# A nanobody on the strands and helix of pyridoxal kinase

The starting design is a 124-residue nanobody set against a sequence from a gammaproteobacterial pyridoxal kinase, possibly just one domain of the enzyme.

Target: MKNILAIQSHVVFGHAGNSAAEFPMRRLGANVWPLNTVQFSNHTQYGKWTGCVMPPSHLTEIVQGIADIWPVSALRRRT

Starting nanobody: QVQLVESGGGLVQAGGSLTLSCVASGRTDSIIIAGWFRQAPGKEREFVAAILFIGDVTNYADSVKGRFTISRDDAKNTVYLQMNSLKPEETAVYYCAADAYYYDGGYDYHDLYWGQGTQVTVSS

In silico complex, binder last:
């Protein structure tokens, strides 16, 4: 099973970015790890939306956080 | 099911260099992160370096930063540890570890795999 880090937008109402892509990729046998660049009410084609844009550093901080915690996890799970 | 085999250990003088290799086999497309740990006699196993397979994100123990470099060759399913400016206190068995992720019926599982270890001996 392939692990995929999916770096895309997320909307709460409807299907765009990761809210559209996660289920089809999972149906094709992928383990999807969503990393959302925004959390919006809806896709921006409506002309209005609310929500939050993740800071530009957000992606880097999250992937670094995974790398940082892994040693602790690995040592705890050793026997 | 992943198997890890380390190689490249040996005897080296202080200040010298070694390159360790960890070759992965089996379901290697499930690996998300791999790294190196070491264990000296009478001591607990300690972290050395890690590389996240998505991107090029690395993490190093403070004691090796600037001297050790972790890298990988995806085509060869191999993770490398370049060790420079070695110190006698870095004498240890070096272990490769890899974490593989899979989804099983509504639960996410991480399968952690360890190699057999390769001895590194740094003489004064």
């Amino acid at each position: 099973m392939k692990n995929i880090l999916a770096i895309q937008s997320h909307v709460v109402f409807g299907h765009a970015g990761n809210s559209a892509a996660e289920f089809p990729m999972r149906r094709l046998g992928a383990n999807v790890w969503p990393l959302n660049t925004v959390q919006f009410s809806n896709h921006t084609q409506y002309g209005k939306w609310t929500g939050c844009v993740m800071p530009p550093s957000h992606l880097t901080e999250i992937v670094q956080g995974i790398a940082d915690i892994w040693p602790v996890s690995a040592l705890r799970r050793r026997t | 099911q992943v198997q890890l085999v380390e190689s490249g250990g040996g005897l080296v003088q202080a200040g010298g260099s070694l390159t360790l290799s960890c070759v992965a086999s089996g379901r290697t497309d499930s690996i998300i992160i791999a790294g190196w740990f070491r264990q000296a006699p009478g001591k607990e196993r300690e972290f050395v370096a890690a590389i996240l397979f998505i991107g090029d994100v690395t993490n190093y123990a403070d004691s090796v930063k600037g001297r050790f470099t972790i890298s990988r060759d995806d085509a060869k399913n191999t993770v490398y540890l370049q060790m420079n400016s070695l110190k006698p206190e870095e004498t240890a068995v070096y272990y490769c570890a890899a974490d593989a992720y899979y989804y099983d019926g509504g639960y996410d599982y991480h399968d952690l795999y360890w190699g057999q270890g390769t001895q590194v001996t740094v003489s004064s």

All structures and outcomes here are model predictions, untested by experiment. Residues are numbered sequentially along each chain, not by an antibody scheme.

The nanobody lies across two surfaces. On the target's strands, CDR1 meets Asn3 and Trp33, CDR2 reaches Leu5, and CDR3 touches Asn31. Along the target's helical face, from Val63 to Arg77, CDR2 makes hydrogen bonds while framework residues Phe37 and Phe47 cover nonpolar side chains. The target's Trp70 is the hub, surrounded by the binder's Ile33, Phe37, Ala50, Ala97 and Asp99.

Each mutant is built on, and compared with, the best design so far, which I call the template.

## Around the target's Trp70

Ala34→Phe + Gly35→Asp + Ala97→Leu enlarges three small binder residues. Ala97 rests against the target's Trp70, and the other two graze it. The mutant is less likely to bind, by the model, and the template stays. No reliable pose emerges; crowding the indole or burying a carboxylate beside it could be responsible.

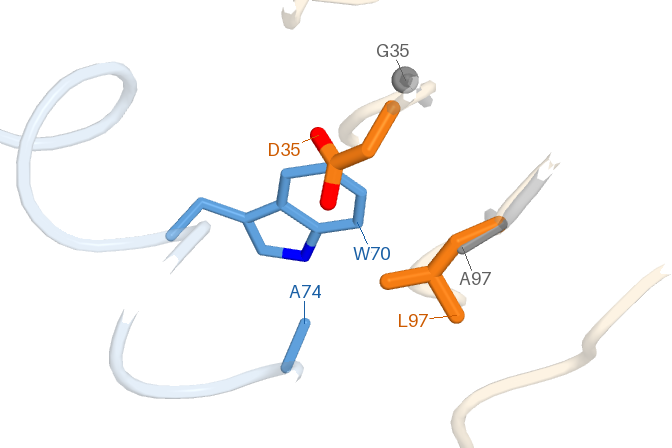
Gly35→Asp and Ala97→Leu laid onto the template's pose near Trp70 and Ala74, with old side chains gray, new ones orange and target residues blue. The close-ups each come from a single predicted structure, whose polar contacts are dashed; the discussion ignores those that don't recur across predictions.

Ile54→Phe + Ala97→Trp puts aromatic rings where the binder touches the target's Leu5 and Trp70, respectively. Predicted affinity falls, and the mutant is dropped. Again the model cannot place it with confidence. Both mutants enlarge Ala97, which suggests limited room there, though neither changes it alone.

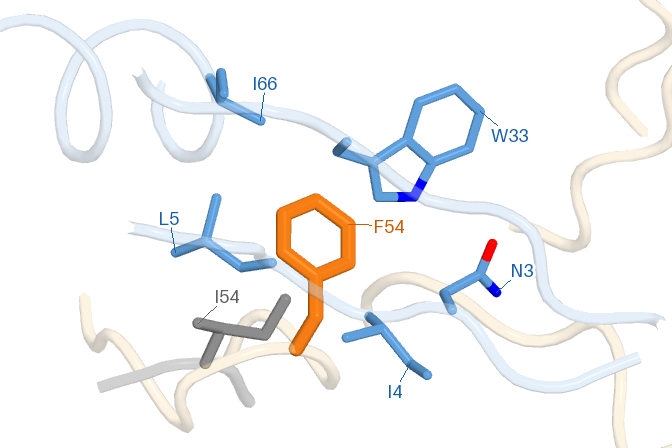
Ile54→Phe with target residues Asn3, Ile4, Leu5, Trp33 and Ile66.

## CDR1 on the strands, CDR3 at Arg77

In Ser30→Gly + Asp108→Pro + His110→Asp, the outgoing Ser30 hydrogen-bonds through its backbone to the target's Asn3. Asp108 has no steady partner, and His110 skims the target's Trp33 and Arg77. The combination is predicted to be advantageous and becomes the template. Gly30 keeps the backbone bond, Pro108 stays clear, and Asp110 forms a salt bridge with Arg77. The binder's Tyr102 and Tyr103 gain contacts around the target's Met1, Gly29 and Ala30, while Tyr101 releases Asn31. The charge pairing plausibly helps, but the credit cannot be divided.

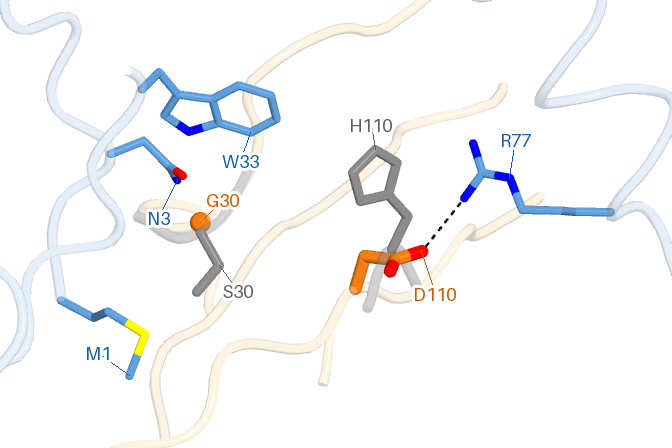
Ser30→Gly and His110→Asp with target residues Met1, Asn3, Trp33 and Arg77.

Arg27→Tyr + Ile32→Arg + Leu52→Ile alters a glancing contact with the target's Met1, a contact with Asn3 and Trp33, and one with Val63 and Ile66, in that order. This is a much poorer predicted binder, with no dependable pose, and is set aside. A long, charged arginine may fit badly against Trp33, or isoleucine's branching may disturb CDR2.

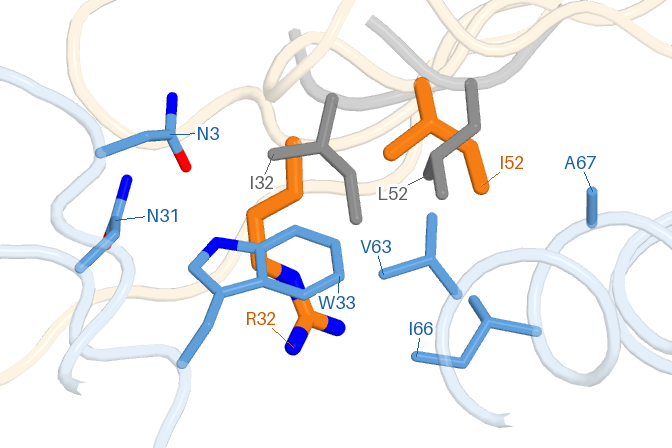
Leu52→Ile and Ile32→Arg with target residues Asn3, Asn31, Trp33, Val63, Ile66 and Ala67.

Ile32→Ser + Tyr102→Phe shrinks the residue lying on the target's Asn3 and Trp33 and takes the hydroxyl off the ring touching Met1. Predicted affinity rises, and both mutations are carried forward. Ser32 still meets Trp33, while Phe102 has no steady contact. The binder's Ile31 gains a backbone hydrogen bond to Asn3, Leu52 reaches Trp33 and Ile54 reaches Asn3, although Tyr101 and Tyr103 give up some contacts. Perhaps the small serine lets CDR1 and CDR2 settle closer to the strands.

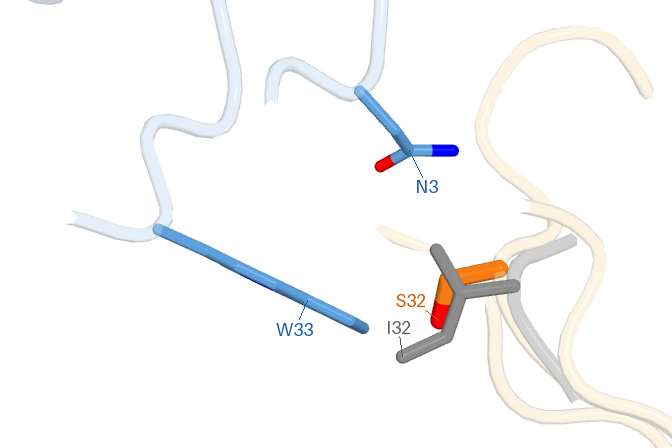
Ile32→Ser with target residues Asn3 and Trp33.

## Asp99 and the target's N-terminus

Ile54→Leu + Asp99→Asn looks chemically conservative. Ile54 covers the target's Asn3, Leu5 and Trp33; Asp99 lies against Trp70, hydrogen-bonds to it and forms a salt bridge with Arg77. The mutant is expected to be a far weaker binder and is not kept. Leu54 loses Leu5, and neutral Asn99 retains only the hydrogen bond. The binder's Asp110, whose bridge to Arg77 has lapsed in the template, picks it up again, apparently without making good these losses.

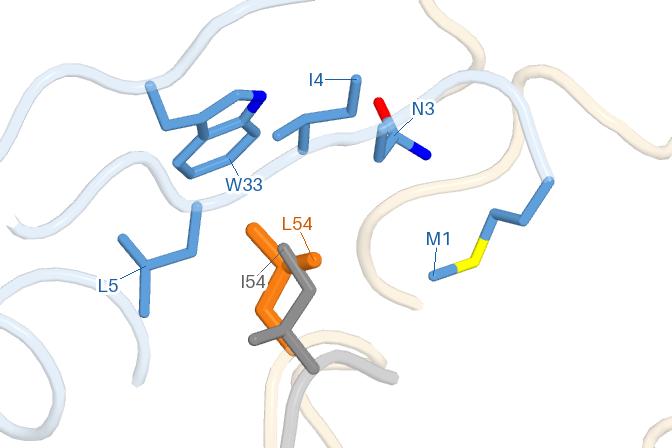
Ile54→Leu with target residues Met1, Asn3, Ile4, Leu5 and Trp33.

With Gly30→Tyr + Thr58→Ser, a ring replaces a glycine that brushes the target's Lys2 and Asn3, and a methyl leaves the residue whose backbone bonds to Gln64. The pair is predicted to be damaging, so the template stands. Tyr30 rests on Lys2 and Ser58 keeps the bond, but the binder's Trp114 loses the target's Ala74. These contacts explain little; glycine's backbone freedom may matter.

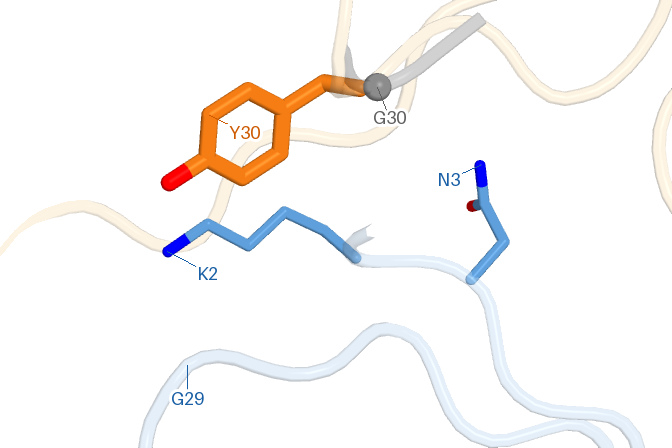
Gly30→Tyr with target residues Lys2, Asn3 and Gly29.

Asp29→Pro + Asp99→Ser removes two carboxylates, one beside the target's Lys2 and one engaging Trp70 and Arg77. Predicted affinity falls sharply, and neither mutation is retained. Pro29 has no steady partner, and the binder's Tyr103 leaves the target's Gly29. Ser99 preserves both interactions with Trp70 but not the salt bridge, which again passes to Asp110. This points to the charge at 99, although proline could also distort CDR1.

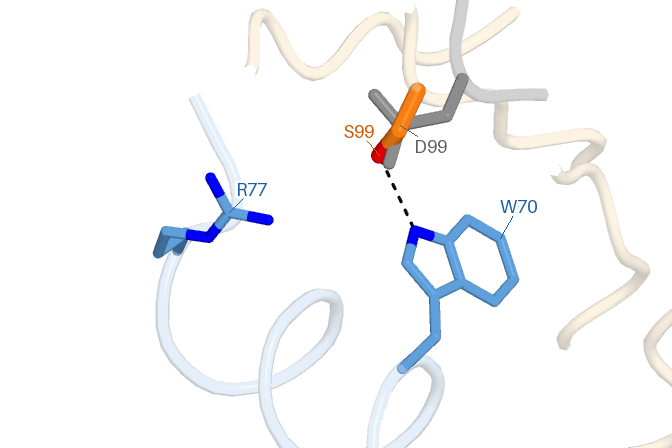
Asp99→Ser with target residues Trp70 and Arg77.

## CDR1 along the strand edge

Gly30→Ser + Ser32→Thr + Asp111→Glu slightly enlarges three residues. Gly30 is just within reach of the target's Lys2 and Asn3, Ser32 sits on Trp33, and Asp111 has no regular contact. The result is a poorer predicted binder and is discarded. Ser30 grazes Asn3, Thr32 stays on Trp33, Glu111 remains unengaged, and the binder's Trp114 slips off the target's Ala74. The cause is unclear, though CDR1 may prefer the smaller residues.

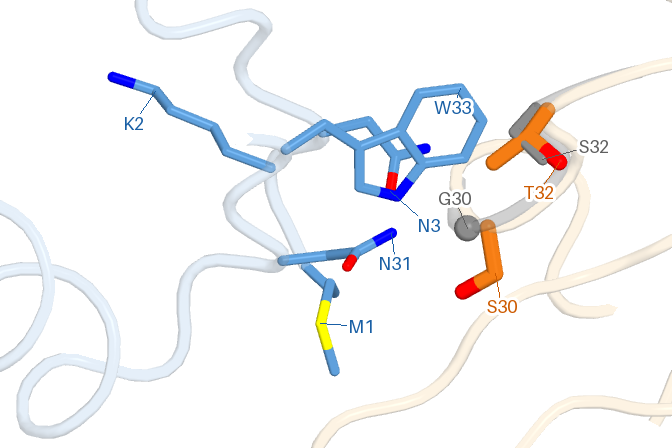
Ser32→Thr and Gly30→Ser with target residues Met1, Lys2, Asn3, Asn31 and Trp33.

Asp29→Glu + Ala34→Phe + Asp111→Glu lengthens the acid touching the target's Lys2, enlarges the alanine grazing Trp70, and lengthens the unpaired acid in CDR3. This mutant is far more likely to bind, by the model, and takes over as template. The new residues make only light contact: Glu29 with the target's Met1 and Asn3, Phe34 with Trp70, and Glu111 with Arg77.

The notable change is the binder's unmutated Phe53, which now spreads over the target's Asn3, Ile4 and Leu5. Meanwhile the binder's Phe37 loses Pro71, Ile54 loses Asn3 and Ala97 eases off Trp70. I infer an indirect reseating of the loops. Phe34 and Glu111 each appeared in a rejected mutant, so a combination's outcome need not hold for each member.

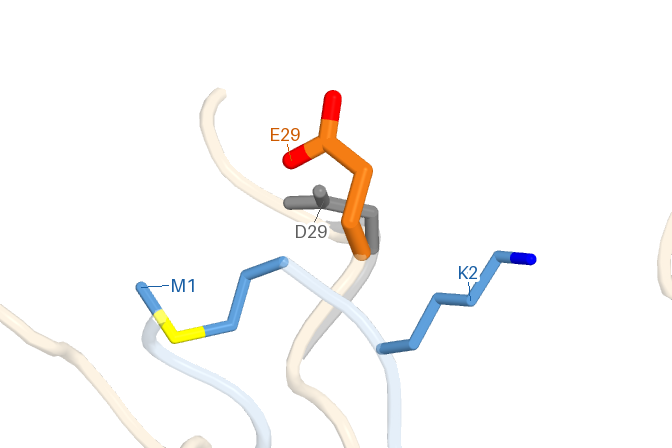
Asp29→Glu with target residues Met1 and Lys2.

## CDR2 and its neighbors, between strands and helix

Ser32→Pro + Phe53→Leu + Thr58→Ile changes the serine on the target's Trp33, the ring spanning Asn3, Ile4, Leu5 and Trp33, and the threonine bonded to Gln64. It is predicted to be severely damaging and is rejected. The model finds no convincing pose. Leucine may be too small to cover the strands, and proline could strain CDR1.

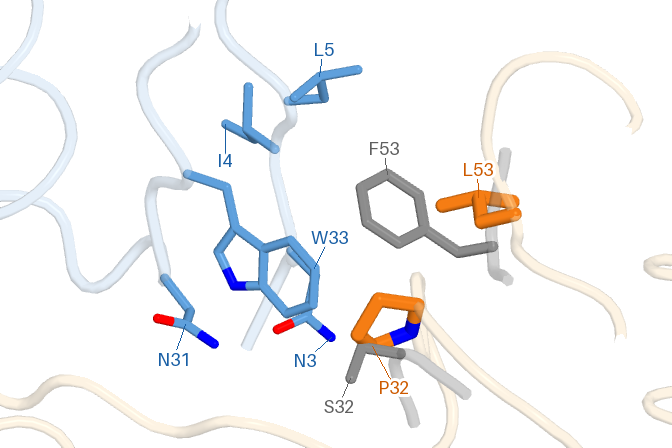
Phe53→Leu and Ser32→Pro with target residues Asn3, Ile4, Leu5, Asn31 and Trp33.

In Leu52→Phe + Phe53→Tyr + Tyr101→Phe, the original leucine nestles among the target's Trp33, Ile66 and Ala67, Phe53 covers the strands, and Tyr101 touches Ala30 and Asn31. Predicted affinity falls steeply, leaving the template in place. With no trustworthy pose, I can only suggest that extra bulk at 52 or a buried hydroxyl at 53 upsets a close fit.

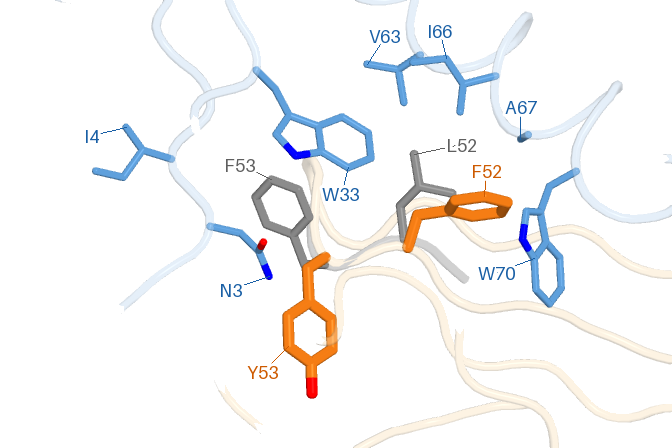
Leu52→Phe and Phe53→Tyr with target residues Asn3, Ile4, Trp33, Val63, Ile66, Ala67 and Trp70.

Ser32→Asn + Ala97→Val + Asp99→Asn revisits the contact with the target's Trp33, the light touch on Trp70, and the acid linking Trp70 to Arg77. The mutant is expected to be a weaker binder and is passed over. Yet it gains contacts: Asn32 and the Gly30 backbone hydrogen-bond to the target's Asn3, and Val97 and Leu112 press on Trp70. Asn99 stays against Trp70 but offers Arg77 only a hydrogen bond, and the binder's Leu52 loses Trp33. The additions seemingly cannot replace the salt bridge and original fit.

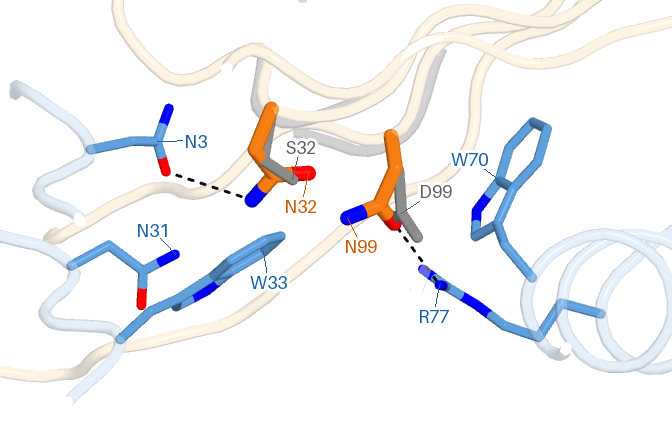
Ser32→Asn and Asp99→Asn with target residues Asn3, Asn31, Trp33, Trp70 and Arg77.

Ile31→Tyr + Thr58→Asp + Asn59→Ser involves three hydrogen-bonding positions. The backbones of Ile31 and Thr58 bond to the target's Asn3 and Gln64, while Asn59 lies on Ala67 and bonds to its backbone. By the model, this mutant is much less likely to bind, and it goes no further. Its placement is uncertain. Serine may be too short to reach Ala67, and Asp58 could be repelled by the target's Asp68.

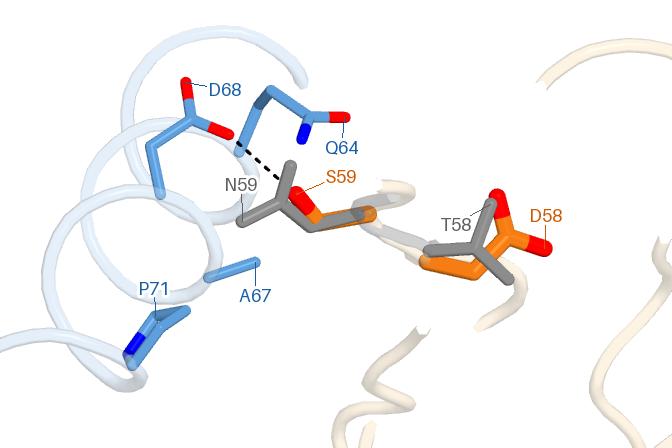
Asn59→Ser and Thr58→Asp with target residues Gln64, Ala67, Asp68 and Pro71.

Gly30→Ser + Ser32→Ile + Val57→Pro restores two starting residues, near the target's Met1 and Asn3 and on Trp33, and replaces the valine touching Val63. It is a far poorer predicted binder, so the template is unchanged. No pose is well supported. The reversions may undo the earlier settling of CDR1, and proline may bend CDR2 beside its bond to Gln64.

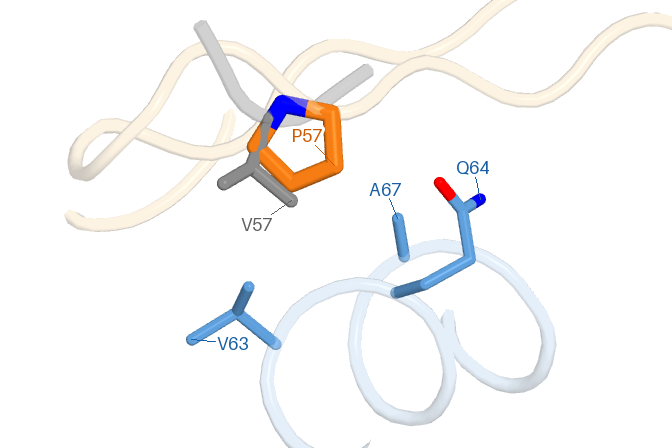
Val57→Pro with target residues Val63, Gln64 and Ala67.

Leu52→Phe + Phe53→Leu + Thr58→Phe swaps the neighbors that flank the target's Trp33 and puts a ring at the position bonded to Gln64. The mutant is expected to be a much weaker binder and is abandoned. Phe52 adds the target's Trp70 to its contacts, but Leu53 comes away from the strands and Phe58 only skims Gln64, without the hydrogen bond. The binder's Ser32 and Ile54 also lose Trp33 and Val63. A ring at 52 apparently cannot stand in for one at 53.

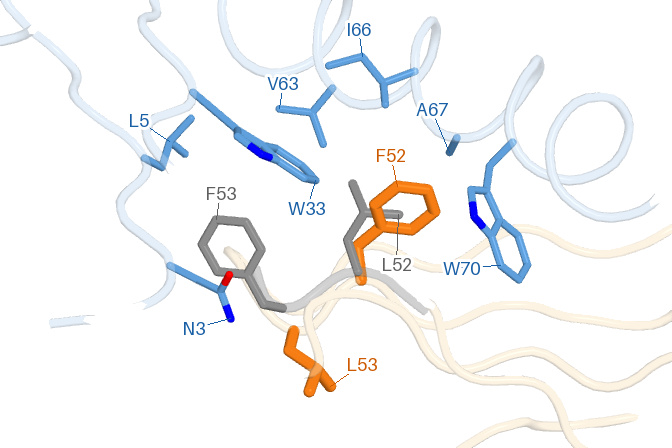
Leu52→Phe and Phe53→Leu with target residues Asn3, Leu5, Trp33, Val63, Ile66, Ala67 and Trp70.

## Trp33 and the helix around Ala74

Ser32→Asp + Leu112→Phe puts a charge on the residue against the target's Trp33 and enlarges the leucine lying on Ala74 and Arg77. Predicted affinity falls, and the template holds. Asp32 keeps Trp33 and hydrogen-bonds to the target's Asn31, Phe112 extends to Trp70, and the binder's Arg45 no longer sits close to the like-charged Arg78. These apparent gains do not explain the result; partly burying a carboxylate may cost more than they return.

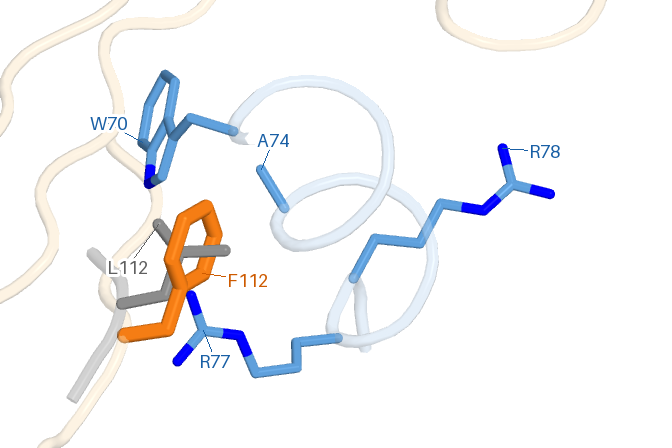
Leu112→Phe with target residues Trp70, Ala74, Arg77 and Arg78.

## The assembled interface

The best design carries Asp29→Glu + Ser30→Gly + Ile32→Ser + Ala34→Phe + Tyr102→Phe + Asp108→Pro + His110→Asp + Asp111→Glu. It is a far better predicted binder than the start, with a confidently modelled interface.

Final nanobody: QVQLVESGGGLVQAGGSLTLSCVASGRTEGISIFGWFRQAPGKEREFVAAILFIGDVTNYADSVKGRFTISRDDAKNTVYLQMNSLKPEETAVYYCAADAYFYDGGYPYDELYWGQGTQVTVSS

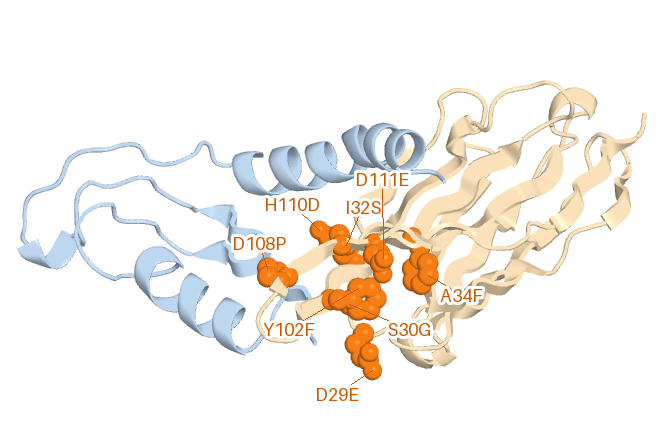
The whole final complex, with the target pale blue, the binder pale orange and side chains that differ from the start as orange spheres.

Since mutations always came in groups, preferences at single positions remain inferences. On the target's strands and the adjoining helix, the predictions favor a nonpolar CDR2: Phe53 across Asn3, Ile4, Leu5 and Trp33, flanked by Leu52 and Ile54. Beside it they favor a compact CDR1, with Gly30 and Ser32, and the Ile31 backbone bonded to the target's Asn3.

Along the helix, they favor surrounding the target's Trp70 with the binder's Ile33, Phe37 and Ala50, keeping Ala97 small, and using Asp99 to engage both Trp70 and Arg77. The binder's Thr58 and Asn59 supply hydrogen bonds to Gln64 and Ala67, while its Phe47, Leu112 and Trp114 cover Pro71, Ala74 and Arg78.

The predictions argue against neutralizing binder position 99, enlarging 32 or 97, reshaping 52 to 54, and placing proline at 29, 32 or 57. Extra contacts alone are a poor guide: on this target, the favored designs preserve the close fit on the strands and the charge pair on the helix.